# Swapping residues in a minibinder against a DUF1367 family protein

A phenylalanine on a helix, with arginines and lysines nearby, marks the binding site on this target, a DUF1367 family protein from a viral metagenome. The binder is a helical miniprotein of 89 residues.

Target sequence: MTHVLLIKTPGAWANGDPETVDFHSKIKLGESIHADFKRMRNAAFHRKLFSLLTIGFEYWEPPDLTTKWGKPEKNFKRFRKDVTILAGYYHNVFRLDGTFRIEADSISFGNMEQCVFDKLYQDVLTVLLKKIPMMSKIGADEIDKLTDKFLEFA

Starting binder: GLSPEERLKELKRLFKIYYSKLDKAAEAFEKKGDEDAQDMLNHIMGLAGQEPEKFVEFFGSVDLDALKNMSYEELEALTKEFQAFIKSN

The predicted pose of the binder on its target:
Amino acid sequence: MTHVLLIKTPGAWANGDPETVDFHSKIKLGESIHADFKRMRNAAFHRKLFSLLTIGFEYWEPPDLTTKWGKPEKNFKRFRKDVTILAGYYHNVFRLDGTFRIEADSISFGNMEQCVFDKLYQDVLTVLLKKIPMMSKIGADEIDKLTDKFLEFA
Amino acid sequence: GLSPEERLKELKRLFKIYYSKLDKAAEAFEKKGDEDAQDMLNHIMGLAGQEPEKFVEFFGSVDLDALKNMSYEELEALTKEFQAFIKSN
Repeated sequence: MTHVLLIKTPGAWANGDPETVDFHSKIKLGESIHADFKRMRNAAFHRKLFSLLTIGFEYWEPPDLTTKWGKPEKNFKRFRKDVTILAGYYHNVFRLDGTFRIEADSISFGNMEQCVFDKLYQDVLTVLLKKIPMMSKIGADEIDKLTDKFLEFA
Repeated sequence: GLSPEERLKELKRLFKIYYSKLDKAAEAFEKKGDEDAQDMLNHIMGLAGQEPEKFVEFFGSVDLDALKNMSYEELEALTKEFQAFIKSN
């Protein structure tokens, strides 16, 4: 499989690097090719956001509650979704009976610009600081240092 | 034995390899639309950032290429085992 880099322009895809220019020059005018397109995934944004969520999850102490079916356990996927909803990243979904539920948005890092990521990160951090007392005690600056430290292993 | 500098270099090398395989598995689940499996792997990767030495030690014996084919229940069990390993060491 040939890997090429394309840049979207009005009405066309432009060659994004010298290897792509070379590939393009080998395709005859009028020749048809099949291509599979894949967005570039921003791994640094992904690492930083989920490091933050994991810190929050570990410091989160749910209430001491025992039900008829036992004590509930904390669950990371539910925590991530709850925090995402509280940060304002959600949509409504109808049920068959006409009621609705709130669902957390899926987060795509493929097209995310730095300023969009910075806002998402700060919105999540704000929720965690409000909801988790130990994170408020540590403070935003120290939490940012912890999440940035993780990026050094990349 | 190895110097502290040599140990750190080896830790970073293995961390990058193992983390990359988890990230690829998470991407495979994302493509399938399996957000729950994706979140389990994302949680493991978040824990790896906090405990990089324990991450490398624990996942050194795991078939990382098989992660993308694991069920949600298997991923959940793996996550719980890793969390227990972190706490006991």

Every structure and verdict here comes from computation, not from measured binding. Each mutant is made from the best design so far and compared with it.

## K12R

Q: What happens when K12, in the binder's first helix, becomes arginine?

A: The swap is predicted to be tolerated. Both side chains lie against target F153, and arginine adds a hydrogen bond to the backbone of target E152. That brings no clear gain, so lysine stays.

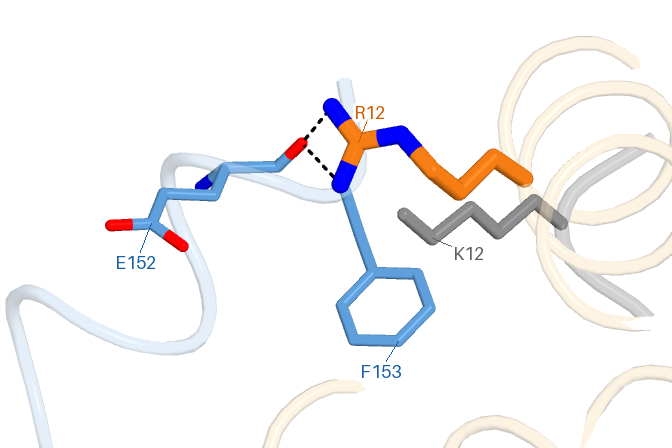
K12R beside target E152 and F153, with the old side chain gray, the new one orange and target residues blue. The close-ups each come from a single predicted structure, whose polar contacts are dashed; only those that persist from model to model count as bonds in the text.

## N42D

Q: How does aspartate fare in place of N42, in the binder's second helix?

A: It is predicted to be damaging. Asparagine hydrogen-bonds to target H46 and rests on target F50, whereas the mutant cannot be placed reliably. Aspartate has nearly the same shape, so the likely trouble is its charge or its lack of a hydrogen-bond donor.

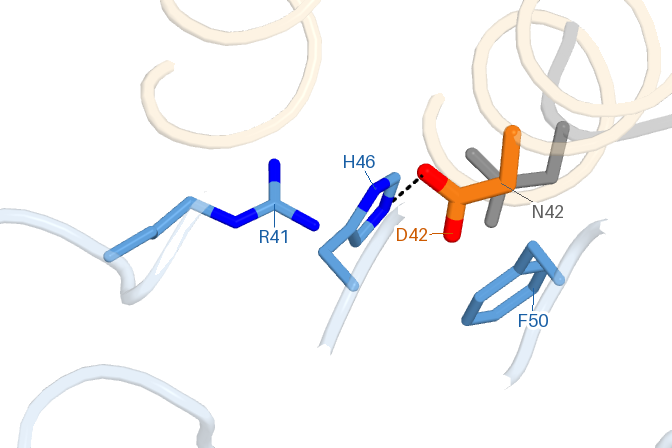
N42D with target R41, H46 and F50.

## N42R

Q: What about the opposite charge, with N42R?

A: This too is predicted to be damaging, and no dependable binding arrangement emerges. Since both charges lose to asparagine, the spot beside target F50 may prefer an uncharged side chain.

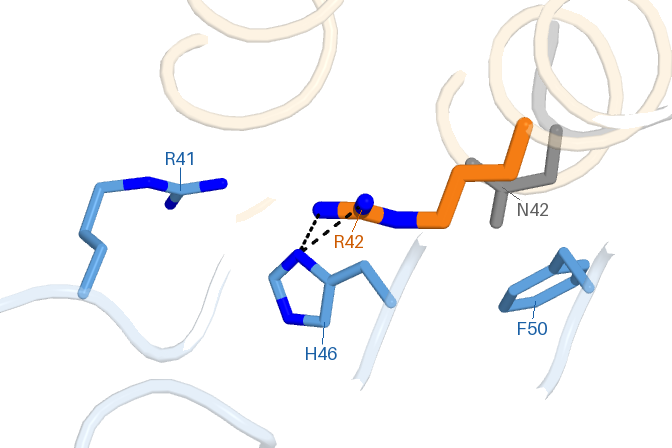
N42R with target R41, H46 and F50.

## D39P

Q: What does proline do in place of the binder's D39?

A: The swap is predicted to be severely damaging. Aspartate forms a salt bridge with target R80 and leans on target K77, while the mutant's placement is uncertain. Proline removes the charge and, lacking a backbone amide hydrogen, may also distort the second helix.

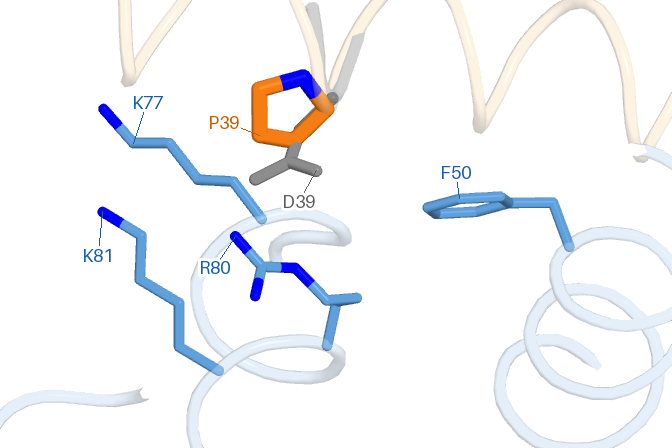
D39P laid onto the earlier design's pose, with target F50, K77, R80 and K81.

## D39H

Q: And if D39 becomes histidine?

A: Histidine is predicted to be damaging, again without a trustworthy pose. It fits a helix more readily than proline but cannot supply a negative charge for target R80, which suggests that the acid itself matters.

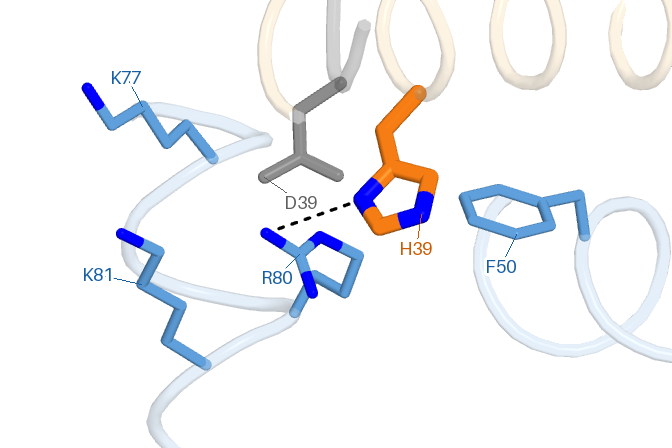
D39H with target F50, K77, R80 and K81.

## E35K

Q: What follows from reversing a charge in the second helix with E35K?

A: The reversal is predicted to be damaging. Glutamate also pairs with target R80, and with lysine the binder finds no convincing position. Repulsion between the positive charges is a plausible cause.

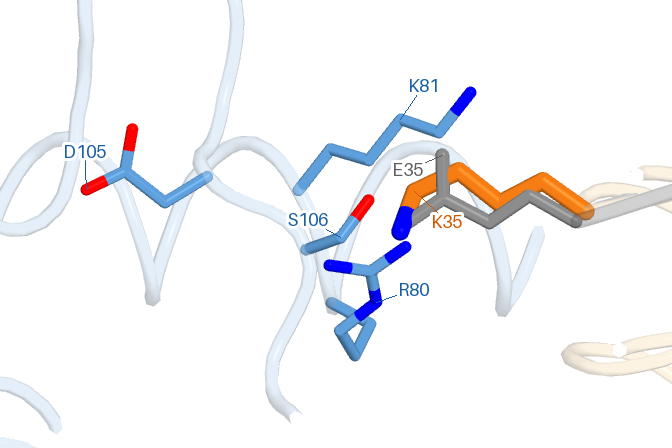
E35K laid onto the earlier design's pose, with target R80, K81, D105 and S106.

## E27Y

Q: How does the design respond to tyrosine at E27, in its first helix?

A: The change is predicted to be tolerated, though it is not kept. Glutamate forms a salt bridge with target K38 and contacts target R41. Tyrosine only grazes target H3 and R41, while binder K31 gains contact with H3. The K38 bridge appears dispensable.

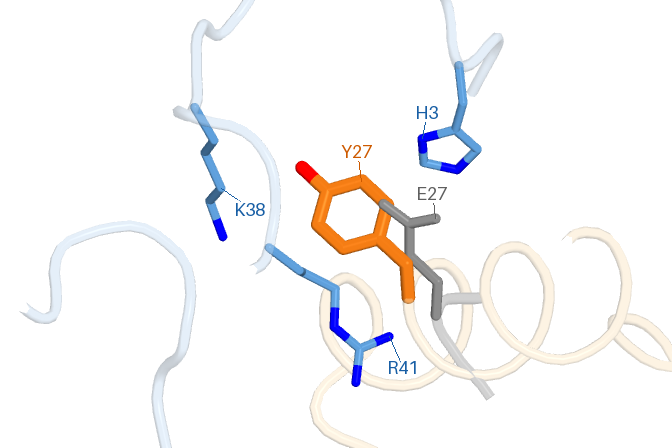
E27Y with target H3, K38 and R41.

## H43M

Q: What if methionine replaces H43 in the second helix?

A: This mutant is predicted to be damaging. Histidine sits against target F57 and F76, and methionine yields no reliable complex. A flat ring may suit these aromatic neighbours better than a flexible chain does.

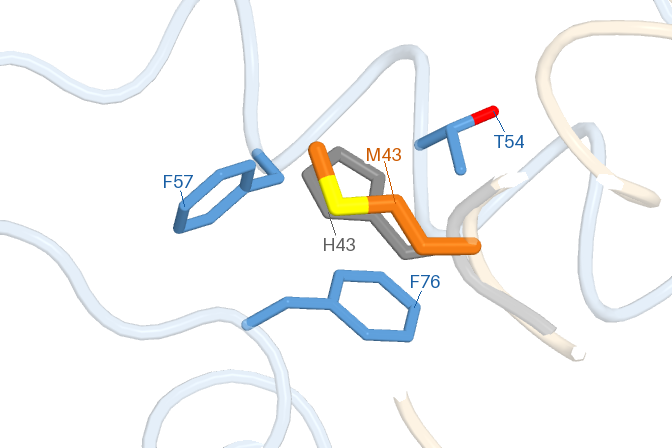
H43M with target T54, F57 and F76.

## Y19D

Q: What comes of trading the first helix's Y19 for aspartate?

A: The trade is predicted to be advantageous, giving a new best design so far. Tyrosine lies against target R47 and F150. Aspartate gives up F150 but stays against R47, adding a salt bridge and a hydrogen bond from its own backbone. Matching the arginine's charge probably helps. Elsewhere, binder H43 and Q50 gain contact with target T54 and I55, respectively.

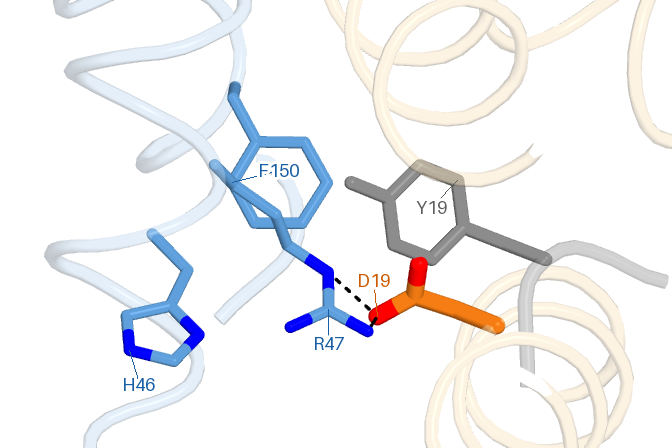
Y19D with target H46, R47 and F150.

## N42M

Q: With D19 in place, how does methionine fare at N42?

A: It is predicted to be strongly advantageous and is carried forward. In this background asparagine contacts just target F50, whereas methionine stretches across target H46, R47 and F50. Its uncharged, flexible chain likely fits against the rings and the arginine's hydrocarbon stem.

Binder E27 and E30 also gain contacts with target R41, as binder Q38 does with target H46. Some contacts with target F57, K77 and K81 are lost.

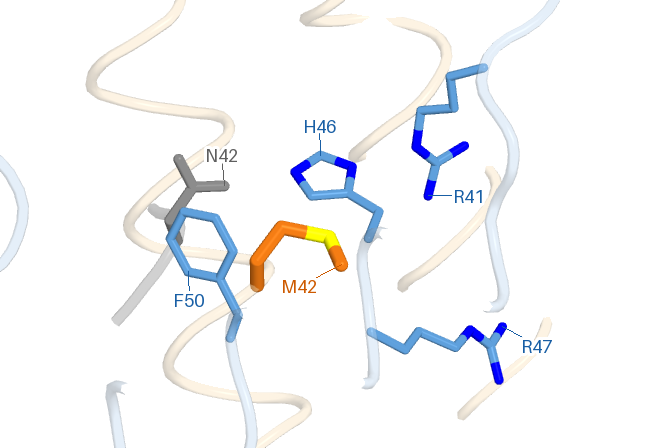
N42M with target R41, H46, R47 and F50.

## M42F

Q: What happens when that methionine becomes phenylalanine?

A: The swap is predicted to be damaging, so methionine stays. The ring still meets target H46, R47 and F50 and also reaches target R41, but binder D23 and E27 lose their salt bridges to R41. New hydrogen bonds elsewhere apparently do not compensate. The rigid ring may disturb its neighbours where methionine can bend.

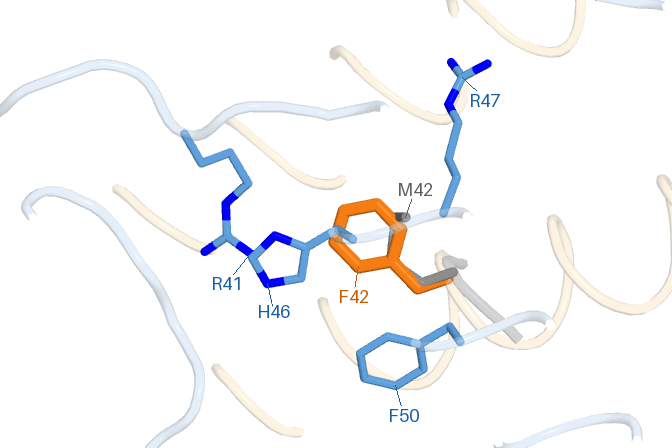
M42F with target R41, H46, R47 and F50.

## G46Q

Q: What is the effect of glutamine at G46, in the binder's second helix?

A: Its effect is predicted to be severely damaging. Glycine lightly brushes target F50, S51 and T54, and the mutant has no credible docked arrangement. The helices probably approach too closely here for a long side chain.

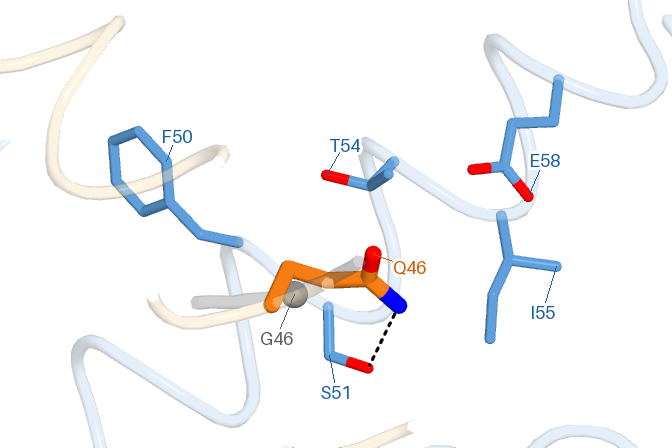
G46Q with target F50, S51, T54, I55 and E58.

## K32Q

Q: What does removing a first-helix charge with K32Q do?

A: It is predicted to be neutral, and lysine is retained. Neither side chain touches the target consistently. A new hydrogen bond between binder Q50 and target E58 makes no evident difference.

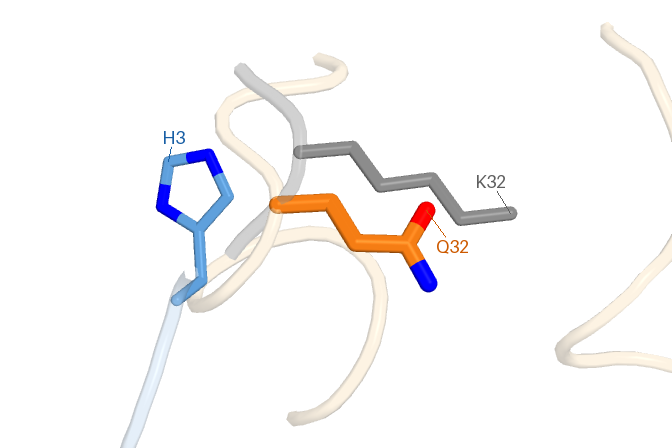
K32Q with target H3.

## G46A

Q: How does alanine fare at the binder's G46?

A: Alanine is predicted to be tolerated, but is not adopted. Its methyl group settles on target T54, while other contacts are traded: binder E30 gains a hydrogen bond to the backbone of target R41, and binder E27 loses its bridge to that residue. There seems to be room for a small side chain.

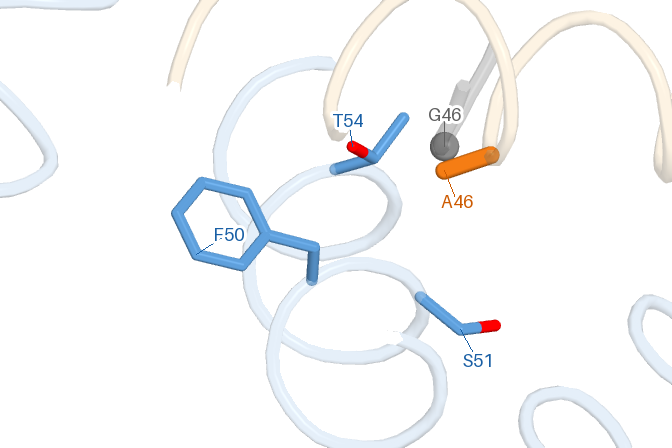
G46A with target F50, S51 and T54.

## D23M

Q: What if D23, in the first helix, becomes methionine?

A: The mutant is predicted to be tolerated, leaving the best design so far unchanged. Salt bridges to target R41 and R47 give way to nonpolar contact with target F109, and binder E27 and E30 also lose contacts with R41. The new packing may offset this, together with hydrogen bonds from binder E35 and Q38 to the target's I107–S108 stretch.

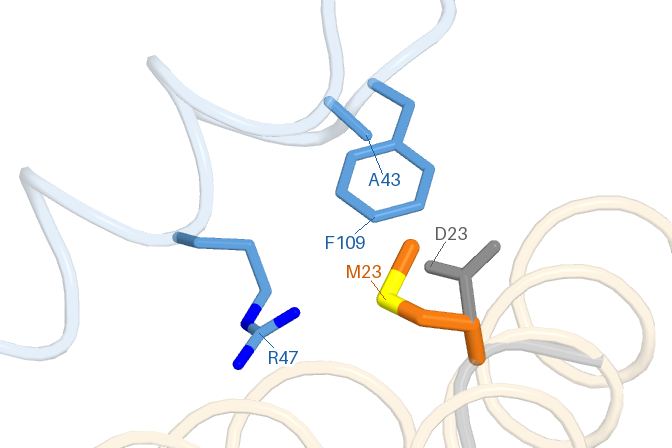
D23M with target A43, R47 and F109, the old binder laid onto the new pose.

## Q50V

Q: What does valine do in place of Q50, in the second helix?

A: Valine is predicted to be damaging. Glutamine only skims target T54, I55, E58 and K149. Valine presses against target S51 and I55, and its backbone hydrogen-bonds to K149, but the binder shifts. Despite new contacts with target F109, binder L11 leaves target F153, and binder E27 and E30 lose contacts with target R41. These losses may outweigh the closer local fit.

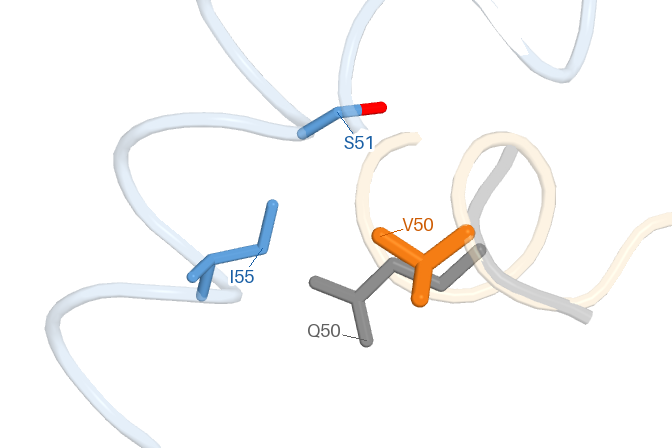
Q50V with target S51 and I55, the old binder laid onto the new pose.

## Y19D/N42M

The best design overall carries Y19D/N42M. It is predicted to be far better than the start, and its interface is modelled with confidence.

Final binder: GLSPEERLKELKRLFKIYDSKLDKAAEAFEKKGDEDAQDMLMHIMGLAGQEPEKFVEFFGSVDLDALKNMSYEELEALTKEFQAFIKSN

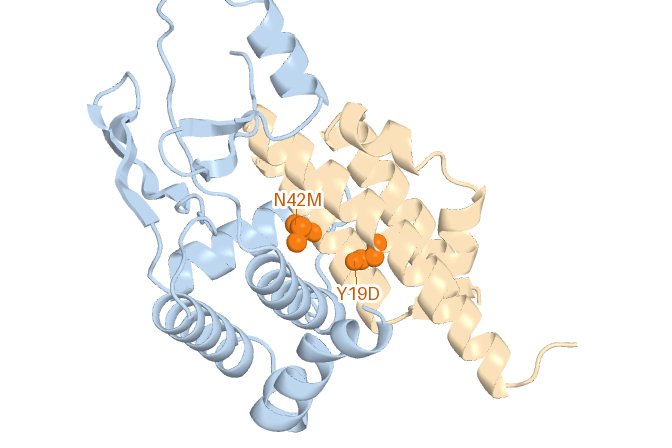
The final complex, with the target pale blue, the binder pale orange and the Y19D/N42M side chains as orange spheres.

## What this target wants from a binder

The predictions favor an uncharged centre flanked by acids. In the centre, binder position 42 does best with methionine against target H46, R47 and F50. Position 43 prefers histidine to methionine near target T54 and F76, and position 46 suits glycine or alanine. Binder L11, F15 and P52 cover target F153, though no swap tests them.

On the flanks, the predictions favor aspartate at binder position 19, facing target R47, and acids at 35 and 39, facing target R80. Binder positions 12, 23, 27 and 32 accept the swaps tried, so not every salt bridge is essential.

In the binder, the predictions argue against a charge or a phenylalanine ring at 42, a long side chain at 46, valine at 50, lysine at 35, and losing the acid at 39, above all to proline.